Mutating a minibinder against a bacterial GAF domain protein

The target, from a GAF domain-containing protein of Betaproteobacteria: MFDKTLVMAIAKRLMDGSTQPEDFYREITRTLAEQMGSTRASLWIYPDPLLRDRIECLSLYDRTDAAWSQGAVLKEDDFGPYFEAMRRDNLIVASDARSNPLTSCFNEIYFEPLGIYSLLDVGITVANQPYGLFCCENTTDVLEWTPEHVEYLRQVGTLLGFALRKAQASTAVAA

The starting binder, a helical miniprotein of 63 residues: MKKLVDFLVANSSDALEFYQMYARQMSGKDTFEFKTDKQPETMLELLRVVLGDEEYERLKKAA

The predicted pose of the binder on its target:
């Protein structure tokens, strides 16, 4: 069902330095939305990886508009159950996200204004530290997440977390 | 295929690191969903990316 060829090519280019960070974020989020069949796919970072009390969007692709955005911030003060669950499990599988007790906190200020019904989020680790997460969301109606969706996103998250570490080490070396 | 995975993990620090990250990620907290040993073809595809084609083929020939 899920062909990893595209995400593997993206990871290779990141690790060998042939793609720029901005292009990498845009490529991976579009590929994820298309492969997962979700309306939206996004990459978020934890600015404070120790607290993991807020996430900032590095890139979001929306298939409806065929367009990218970035810069959104979601905070634990507004969305407590979600952040607690992500710290605990690094995974939230919410096909009916508006009814799920871990994600219904998003209803008034995030899900309803954007027409979101489903959410599948997977944490990403880099060098044994929490780094961020991939978020796949569906608008218009509920998308039933399958075990294959979860497996694929976890596999992609692992590959890209490793690739990010290799790329960061390559570009951060002063000597 | 499982024997090749074991060889790569034993002979490359990058392969070992990725394998450990994968095992952690795929198991989830307090769940028994980890199936890496049951899908060695998938692990080999990912390790080829992790190692790069040249190093992957070099180690594969040595196995």
């Amino acid at each position: 069902m899920f062909d990893k060829t595209l995400v593997m090519a993206i990871a290779k280019r990141l690790m060998d330095g042939s793609t720029q960070p901005e292009d990498f974020y845009r490529e991976i989020t579009r590929t994820l939305a298309e492969q997962m069949g979700s309306t939206r796919a996004s990459l978020w970072i934890y600015p404070d990886p120790l607290l993991r009390d807020r996430i900032e969007c590095l890139s979001l692709y929306d298939r409806t508009d065929a367009a990218w955005s970035q810069g959104a911030v979601l905070k634990e003060d507004d969305f407590g159950p979600y952040f607690e669950a992500m710290r605990r499990d690094n995974l939230i599988v919410a096909s009916d996200a508006r009814s799920n007790p871990l994600t219904s906190c998003f209803n008034e200020i995030y899900f309803e204004p954007l027409g979101i019904y489903s959410l599948l989020d997977v944490g990403i680790t880099v060098a044994n530290q929490p780094y961020g997460l991939f978020c796949c969301e569906n608008t218009t109606d509920v998308l039933e997440w399958t075990p294959e969706h979860v497996e694929y996103l976890r596999q992609v998250g692992t590959l890209l977390g490793f690739a990010l570490r290799k790329a960061q080490a390559s570009t951060a070396v002063a000597a | 295929m499982k024997k090749l995975v074991d060889f790569l993990v034993a002979n490359s620090s990058d392969a070992l690191e990725f394998y450990q990250m994968y095992a952690r990620q795929m198991s989830g907290k307090d769940t028994f969903e980890f199936k890496t040993d049951k899908q060695p073809e998938t692990m080999l595809e990912l390790l080829r990316v992790v190692l790069g084609d040249e190093e992957y083929e070099r180690l594969k020939k040595a196995a």

The site is mostly helical. One stretch of the target presents E151, R154, Q155, T158, L159, F162, R165 and K166, and another, near the N terminus, adds K4, M8 and K12. The binder lays helix 2 along the first stretch, while helix 3 reaches toward the second.

All structures and effects on binding here are computed from a model's assessment of the interface, and none is measured. Each design is made from the best one so far, the incumbent, and compared with it.

Design 1. The F18N variant's predicted affinity is far lower than that of the starting binder. F18, on binder helix 2, rests against target T158, L159 and F162, a largely nonpolar patch well suited to an aromatic ring. With a small, polar asparagine there, the binder can no longer be placed reliably on the target, which suggests that the ring is an anchor. F18 stays.

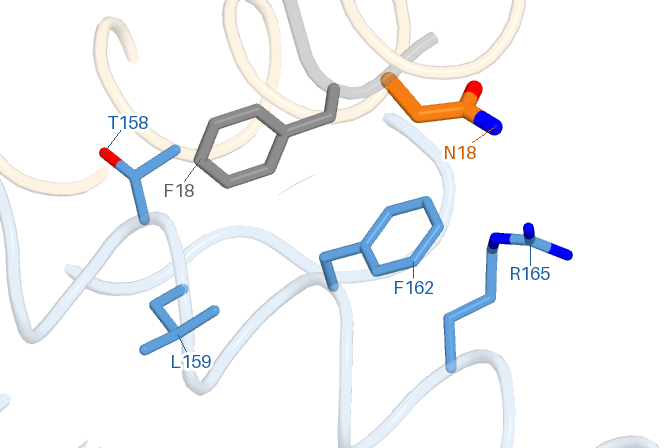
F18N laid onto the earlier design's pose, with the old side chain in gray, the new one in orange, and target T158, L159, F162 and R165 in blue. The close-ups each come from a single predicted structure, whose polar contacts are dashed; the text goes by what most predictions agree on, which may be fewer bonds.

Design 2. Carrying R24E and V49N, the binder is expected to bind far worse than the incumbent. R24 on helix 2 only grazes target N128, whereas V49 on helix 3 sits against target M8 and K12. The variant has no dependable bound position. Making that valine polar is a plausible cause, but the charge reversal may contribute too, and both mutations are dropped.

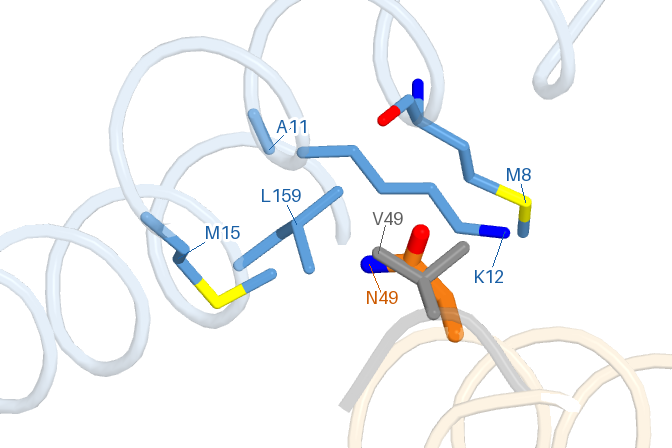
V49N, with target M8, A11, K12, M15 and L159.

Design 3. For E17Q, the predicted outcome is a loss of affinity. The glutamate on binder helix 2 lies against target F162 and R165 and forms a salt bridge with the arginine. Glutamine, similar in size but uncharged, only brushes them, and binder D14 loses its own bridge to R165. The negative charge seems to help hold this cluster together, and E17 is retained.

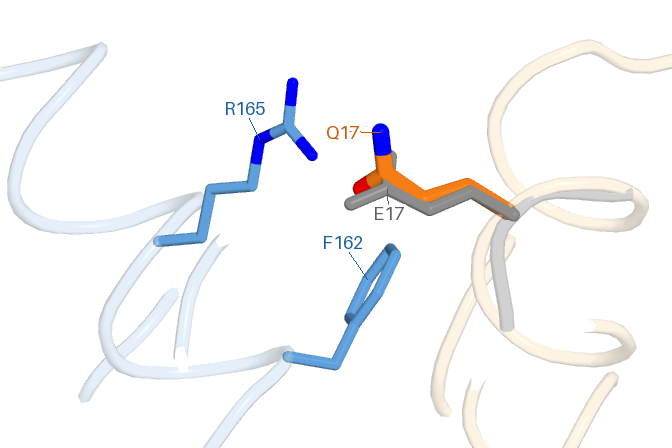
E17Q, with target F162 and R165.

Design 4. Introduced into the binder, M26D gives a computed affinity that is severely compromised. The methionine, late in helix 2, nestles against target E151, R154 and Q155, polar residues whose carbon stems offer a packing surface. Aspartate keeps no lasting contact with the target. It is probably too short to fill the space, and its charge may be unwelcome near E151. The incumbent stands.

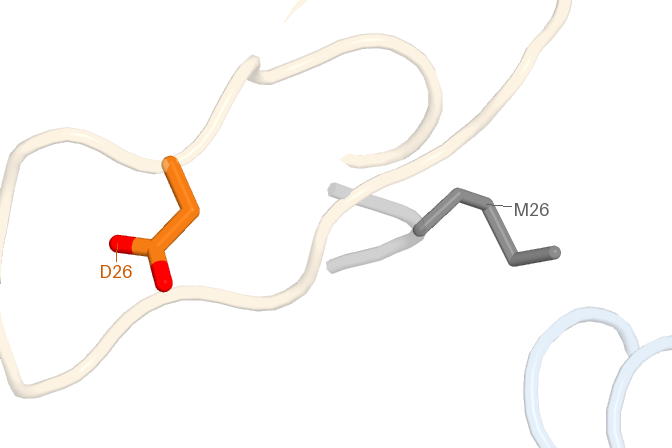
M26D, with the old binder laid onto the new pose and no target residue close enough to draw.

Design 5. The binder is altered by E17D, and its modelled grip on the target loosens. Aspartate preserves the salt bridge with target R165 but, being a carbon shorter, gives up the packing against F162 and R165. Charge alone is apparently not enough at this position, so the glutamate remains.

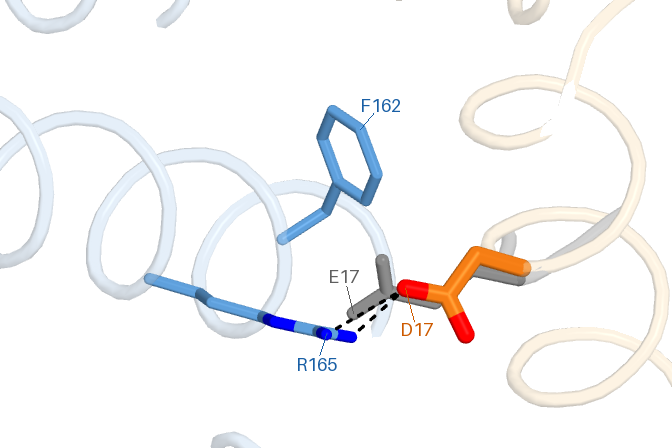
E17D beside target F162 and R165.

Design 6. With L46F on the binder, predicted affinity increases relative to the incumbent. The leucine on helix 3 scarcely reaches target K4 and L159. Phenylalanine settles against K4, M8, Q155 and L159, spanning both stretches of the site, and neighboring binder E45 gains contact with target M8. The larger ring seems to fill a space that leucine leaves open. This design becomes the incumbent.

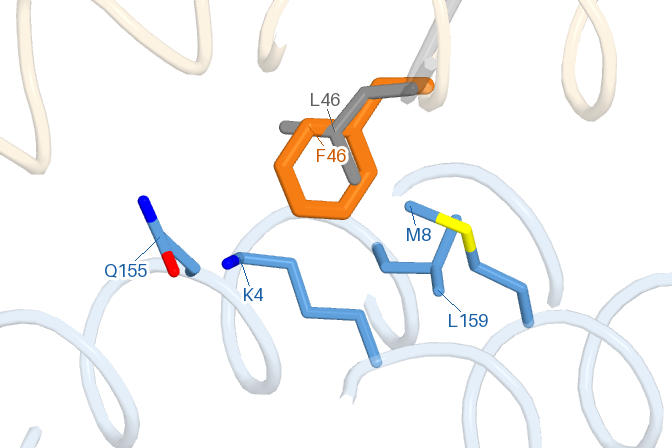
L46F among target K4, M8, Q155 and L159.

Design 7. The S13P variant's computed affinity is about the same as the incumbent's. Binder position 13 lies at the start of helix 2, and neither serine nor proline makes a sustained contact with the target. Proline often disrupts the middle of a helix but fits its first turn, which may explain the tolerance. The mutation is not adopted here.

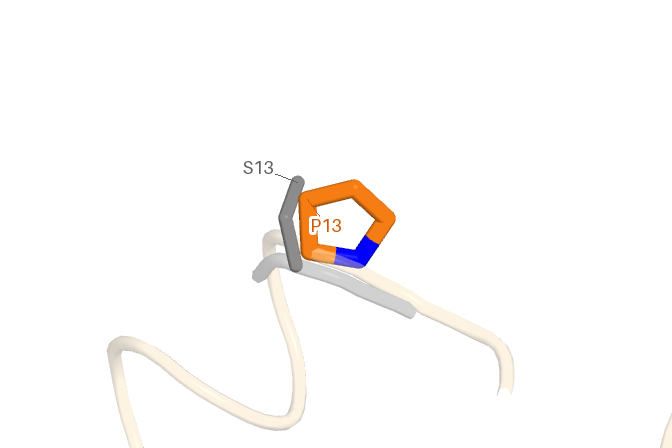
S13P, with no target residue near enough to draw.

Design 8. Carrying S13P and F46L, the binder is predicted to bind worse than the incumbent. The proline again stays clear of the target, while the restored leucine keeps target M8 but loses the ring's packing against K4, Q155 and L159. Since S13P alone changes little on this same incumbent, the loss most likely comes from position 46. F46 stays.

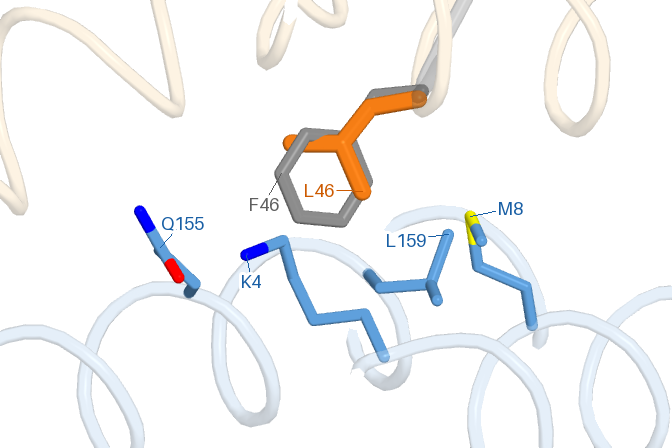
F46L, with target K4, M8, Q155 and L159.

Design 9. For D14I with E45Y, the prediction is a large loss of affinity. D14 on binder helix 2 leans on target F162 and K166 and forms salt bridges with R165 and K166; isoleucine merely skims F162 and K166. On helix 3, tyrosine meets target M8 as the glutamate does. Elsewhere, binder Q25 gains packing with target T158 and binder Q39 a hydrogen bond to target Q155, while binder F46 loses target K4. The missing salt bridges are a likely cause, though neither mutation is tested alone. Both are discarded.

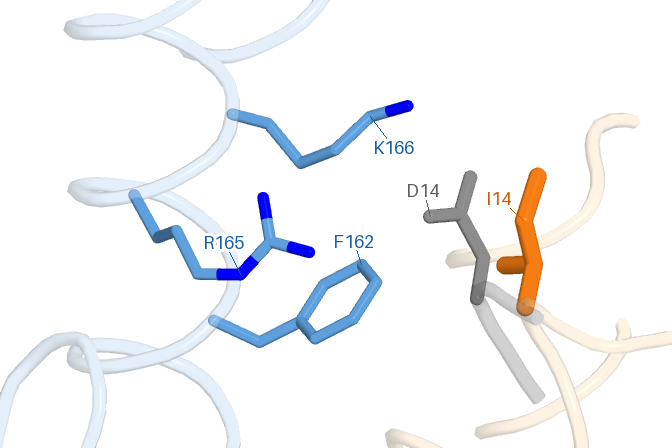
D14I, with target F162, R165 and K166.

Design 10. Introduced into the binder, F46Y lowers the modelled affinity. Tyrosine keeps the contacts with target K4, M8, Q155 and L159 and even adds a hydrogen bond to Q155, but binder D53 on helix 4 loses its salt bridge with target K12. The contacts do not settle the cause; burying the hydroxyl may cost more than its new bond repays. Phenylalanine is kept.

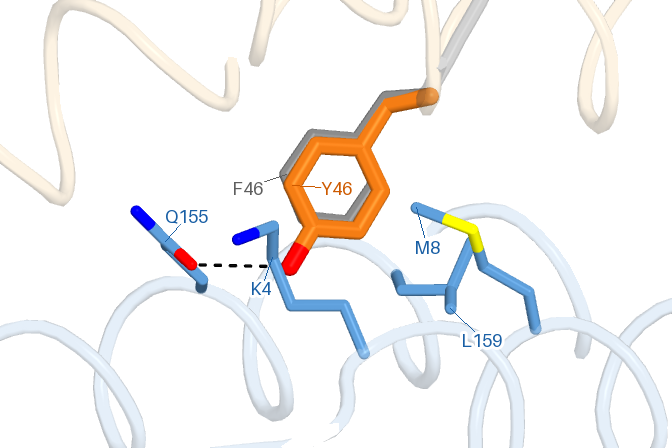
F46Y among target K4, M8, Q155 and L159.

Design 11. The binder is altered by A62K, and its predicted grip stays much as it was. This position is on helix 4, near the binder's C terminus, where neither alanine nor lysine engages the target. The added charge presumably faces solvent, and the incumbent is unchanged.

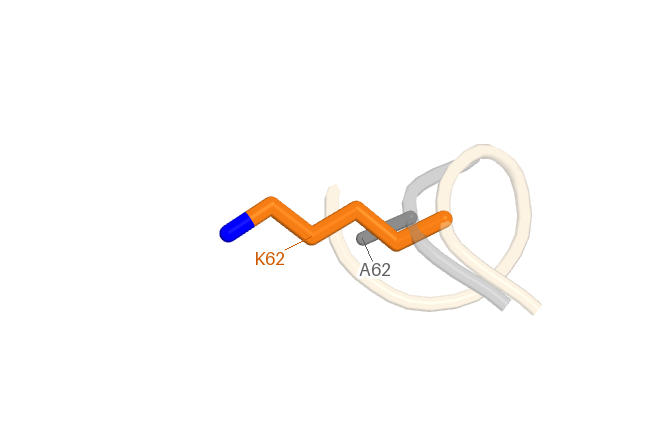
A62K, with no target residue within drawing range.

Design 12. With T42E on the binder, computed affinity roughly matches the incumbent's. The threonine on helix 3 makes only glancing contact with target K4 and Q155. Glutamate forms a salt bridge with K4 and a hydrogen bond to Q155, but also brings its negative charge close to target E151. Attraction and repulsion may cancel, and the mutation is not carried forward.

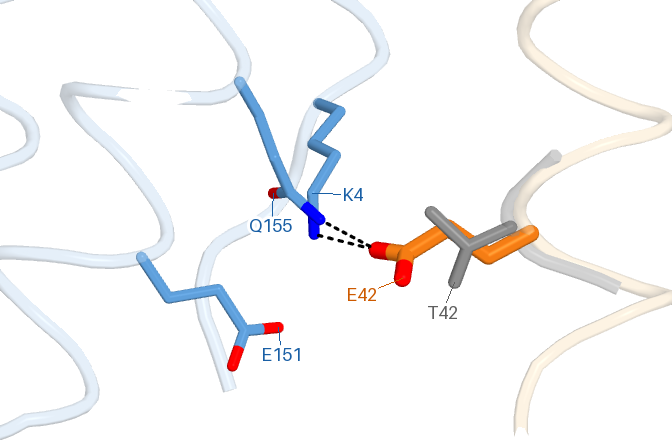
T42E, with target K4, E151 and Q155.

Design 13. The F46N variant's predicted affinity falls far below the incumbent's. Where the binder's ring spans target K4, M8, Q155 and L159, asparagine manages only a light touch on M8. Being both smaller and polar, it probably leaves the nonpolar surface there uncovered, which would explain a heavier loss than with leucine. F46 remains.

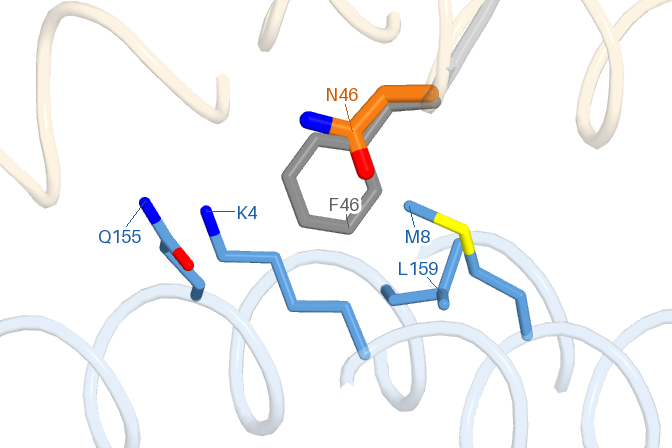
F46N, with target K4, M8, Q155 and L159.

Design 14. Carrying Y22L and F46S, the binder is expected to bind much more weakly than the incumbent. On helix 2, leucine preserves the tyrosine's packing against target Q155 and T158 but cannot form its hydrogen bond to Q155. Serine at 46 hardly reaches target K4 and M8. The other small replacements at 46 make F46S a suspect, but the share due to Y22L is unknown. Neither is kept.

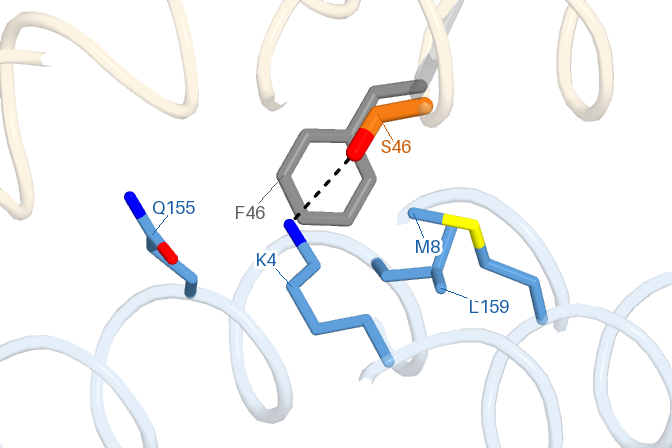
F46S among target K4, M8, Q155 and L159.

Design 15. For F18R with F46I, the computed outcome is a steep loss of affinity. The binder gives up the ring that covers target T158, L159 and F162 along with the ring that meets K4, M8, Q155 and L159. No trustworthy bound arrangement emerges, so the new contacts cannot be read. Arginine seems ill suited to a nonpolar patch, and isoleucine probably lacks phenylalanine's reach. The incumbent holds.

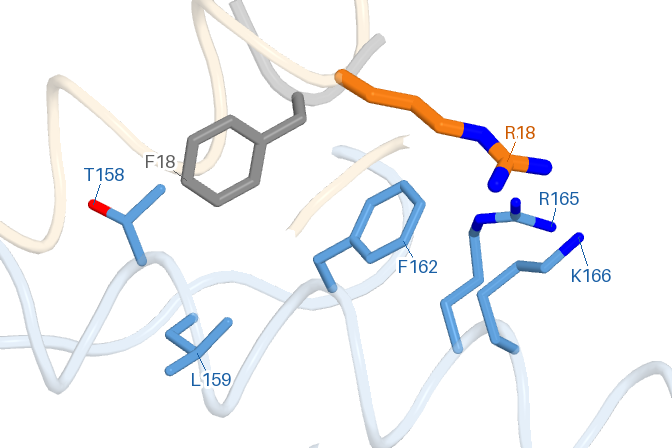
F18R laid onto the earlier design's pose, with target T158, L159, F162, R165 and K166.

Design 16. Introduced into the binder, E17N gives a reduced predicted affinity. Asparagine still lies against target R165, but a hydrogen bond replaces the salt bridge and the contact with F162 disappears. Together with the glutamine and aspartate results, this suggests that binder position 17 needs both length and negative charge. E17 stays.

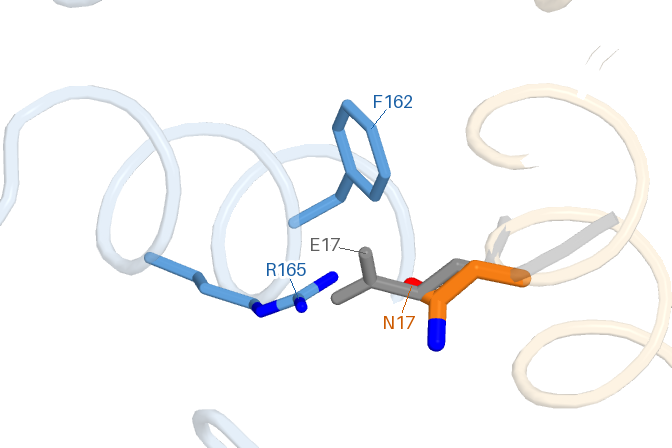
E17N beside target F162 and R165.

Design 17. The binder is altered by M21A, and its modelled grip tightens. The methionine on helix 2 presses against target G161 and F162, whereas alanine just brushes T158, and binder D53 loses its salt bridge with target K12. These contacts do not explain a gain. One possibility is that methionine crowds the target helix, while a small, helix-favoring alanine lets its neighbors sit more comfortably. M21A joins L46F in the new incumbent.

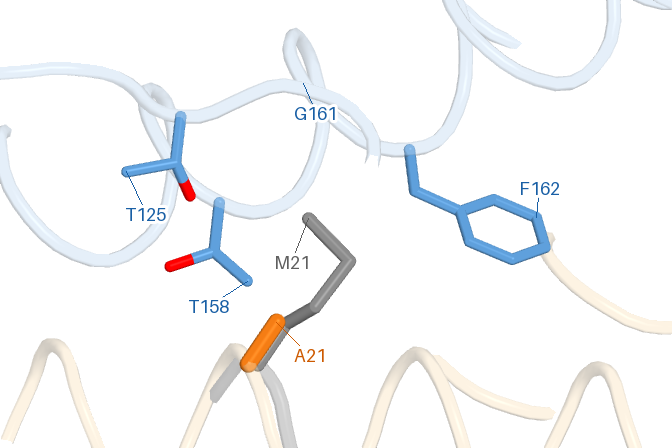
M21A, with target T125, T158, G161 and F162.

Design 18. With S13P and S27Q on the binder, predicted affinity rises above the incumbent's. The positions lie at opposite ends of helix 2, and neither has a persistent target contact before or after, so the contacts offer no explanation. A steadier helix is conceivable, since glutamine generally favors helices more than serine does. S13P alone is neutral on an earlier incumbent, but S27Q is never tested alone, so the credit belongs to the pair. Both are carried forward.

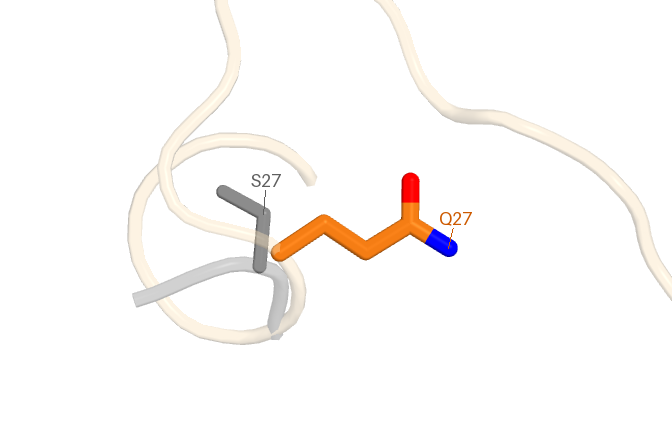
S27Q, with no target residue close enough to show.

Design 19. The variant with E45R and F46W has a far lower computed affinity than the incumbent. In that incumbent, binder E45 only grazes target K4 and M8, while F46 fits against K4, M8, Q155 and L159. The variant cannot be positioned with confidence. Tryptophan may be too bulky for the space, and arginine may repel target K4, but the effects cannot be separated. Both mutations are dropped.

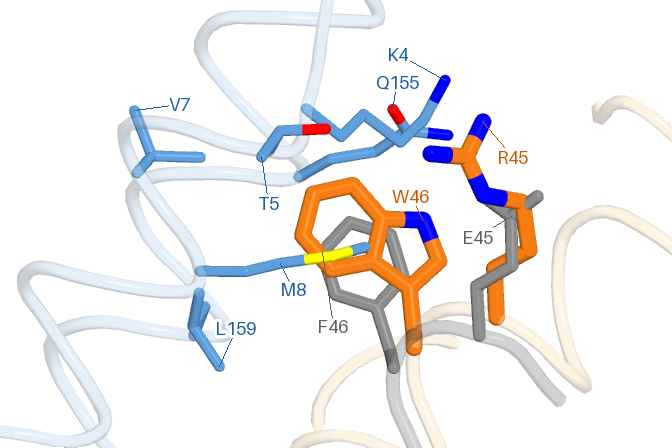
F46W and E45R, with target K4, T5, V7, M8, Q155 and L159.

The best binder overall is design 18, which carries S13P, M21A, S27Q and L46F. Its interface is modelled with confidence, and it is predicted to bind far better than the starting design.

Its sequence: MKKLVDFLVANSPDALEFYQAYARQMQGKDTFEFKTDKQPETMLEFLRVVLGDEEYERLKKAA

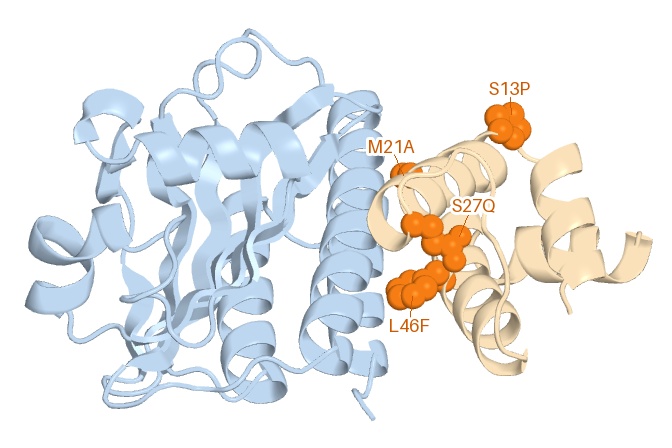
The whole final complex, with the target in pale blue, the binder in pale orange, and the side chains that differ from the start as orange spheres.

What does this target want from a binder? The predictions favor a nonpolar center built on phenylalanines: binder F18 against target T158, L159 and F162, and binder F46 among target K4, M8, Q155 and L159. The fit at 46 looks specific, since leucine, asparagine and even tyrosine all fare worse. Nearby, they favor a long, uncharged methionine over aspartate at binder position 26, but a small alanine over methionine at 21.

At the target's basic edge, the predictions favor acidic partners. Binder E17 has the charge to pair with target R165 and the length to reach F162, while binder D14 pairs with R165 and K166. The best design also keeps Y22 against target Q155 and T158, and V49 against target M8 and K12, although these, like D14, are tested only in double mutations. Binder Q25, hydrogen bonded to target G123 and R154, and binder V50, resting on target F162, contribute contacts whose importance is untested.

The predictions argue against small polar or charged residues at the main packing positions, against shortening or neutralizing E17, and against assuming that an extra hydrogen bond or salt bridge must help. Outside the interface they allow more freedom, and they favor proline and glutamine together at the ends of binder helix 2.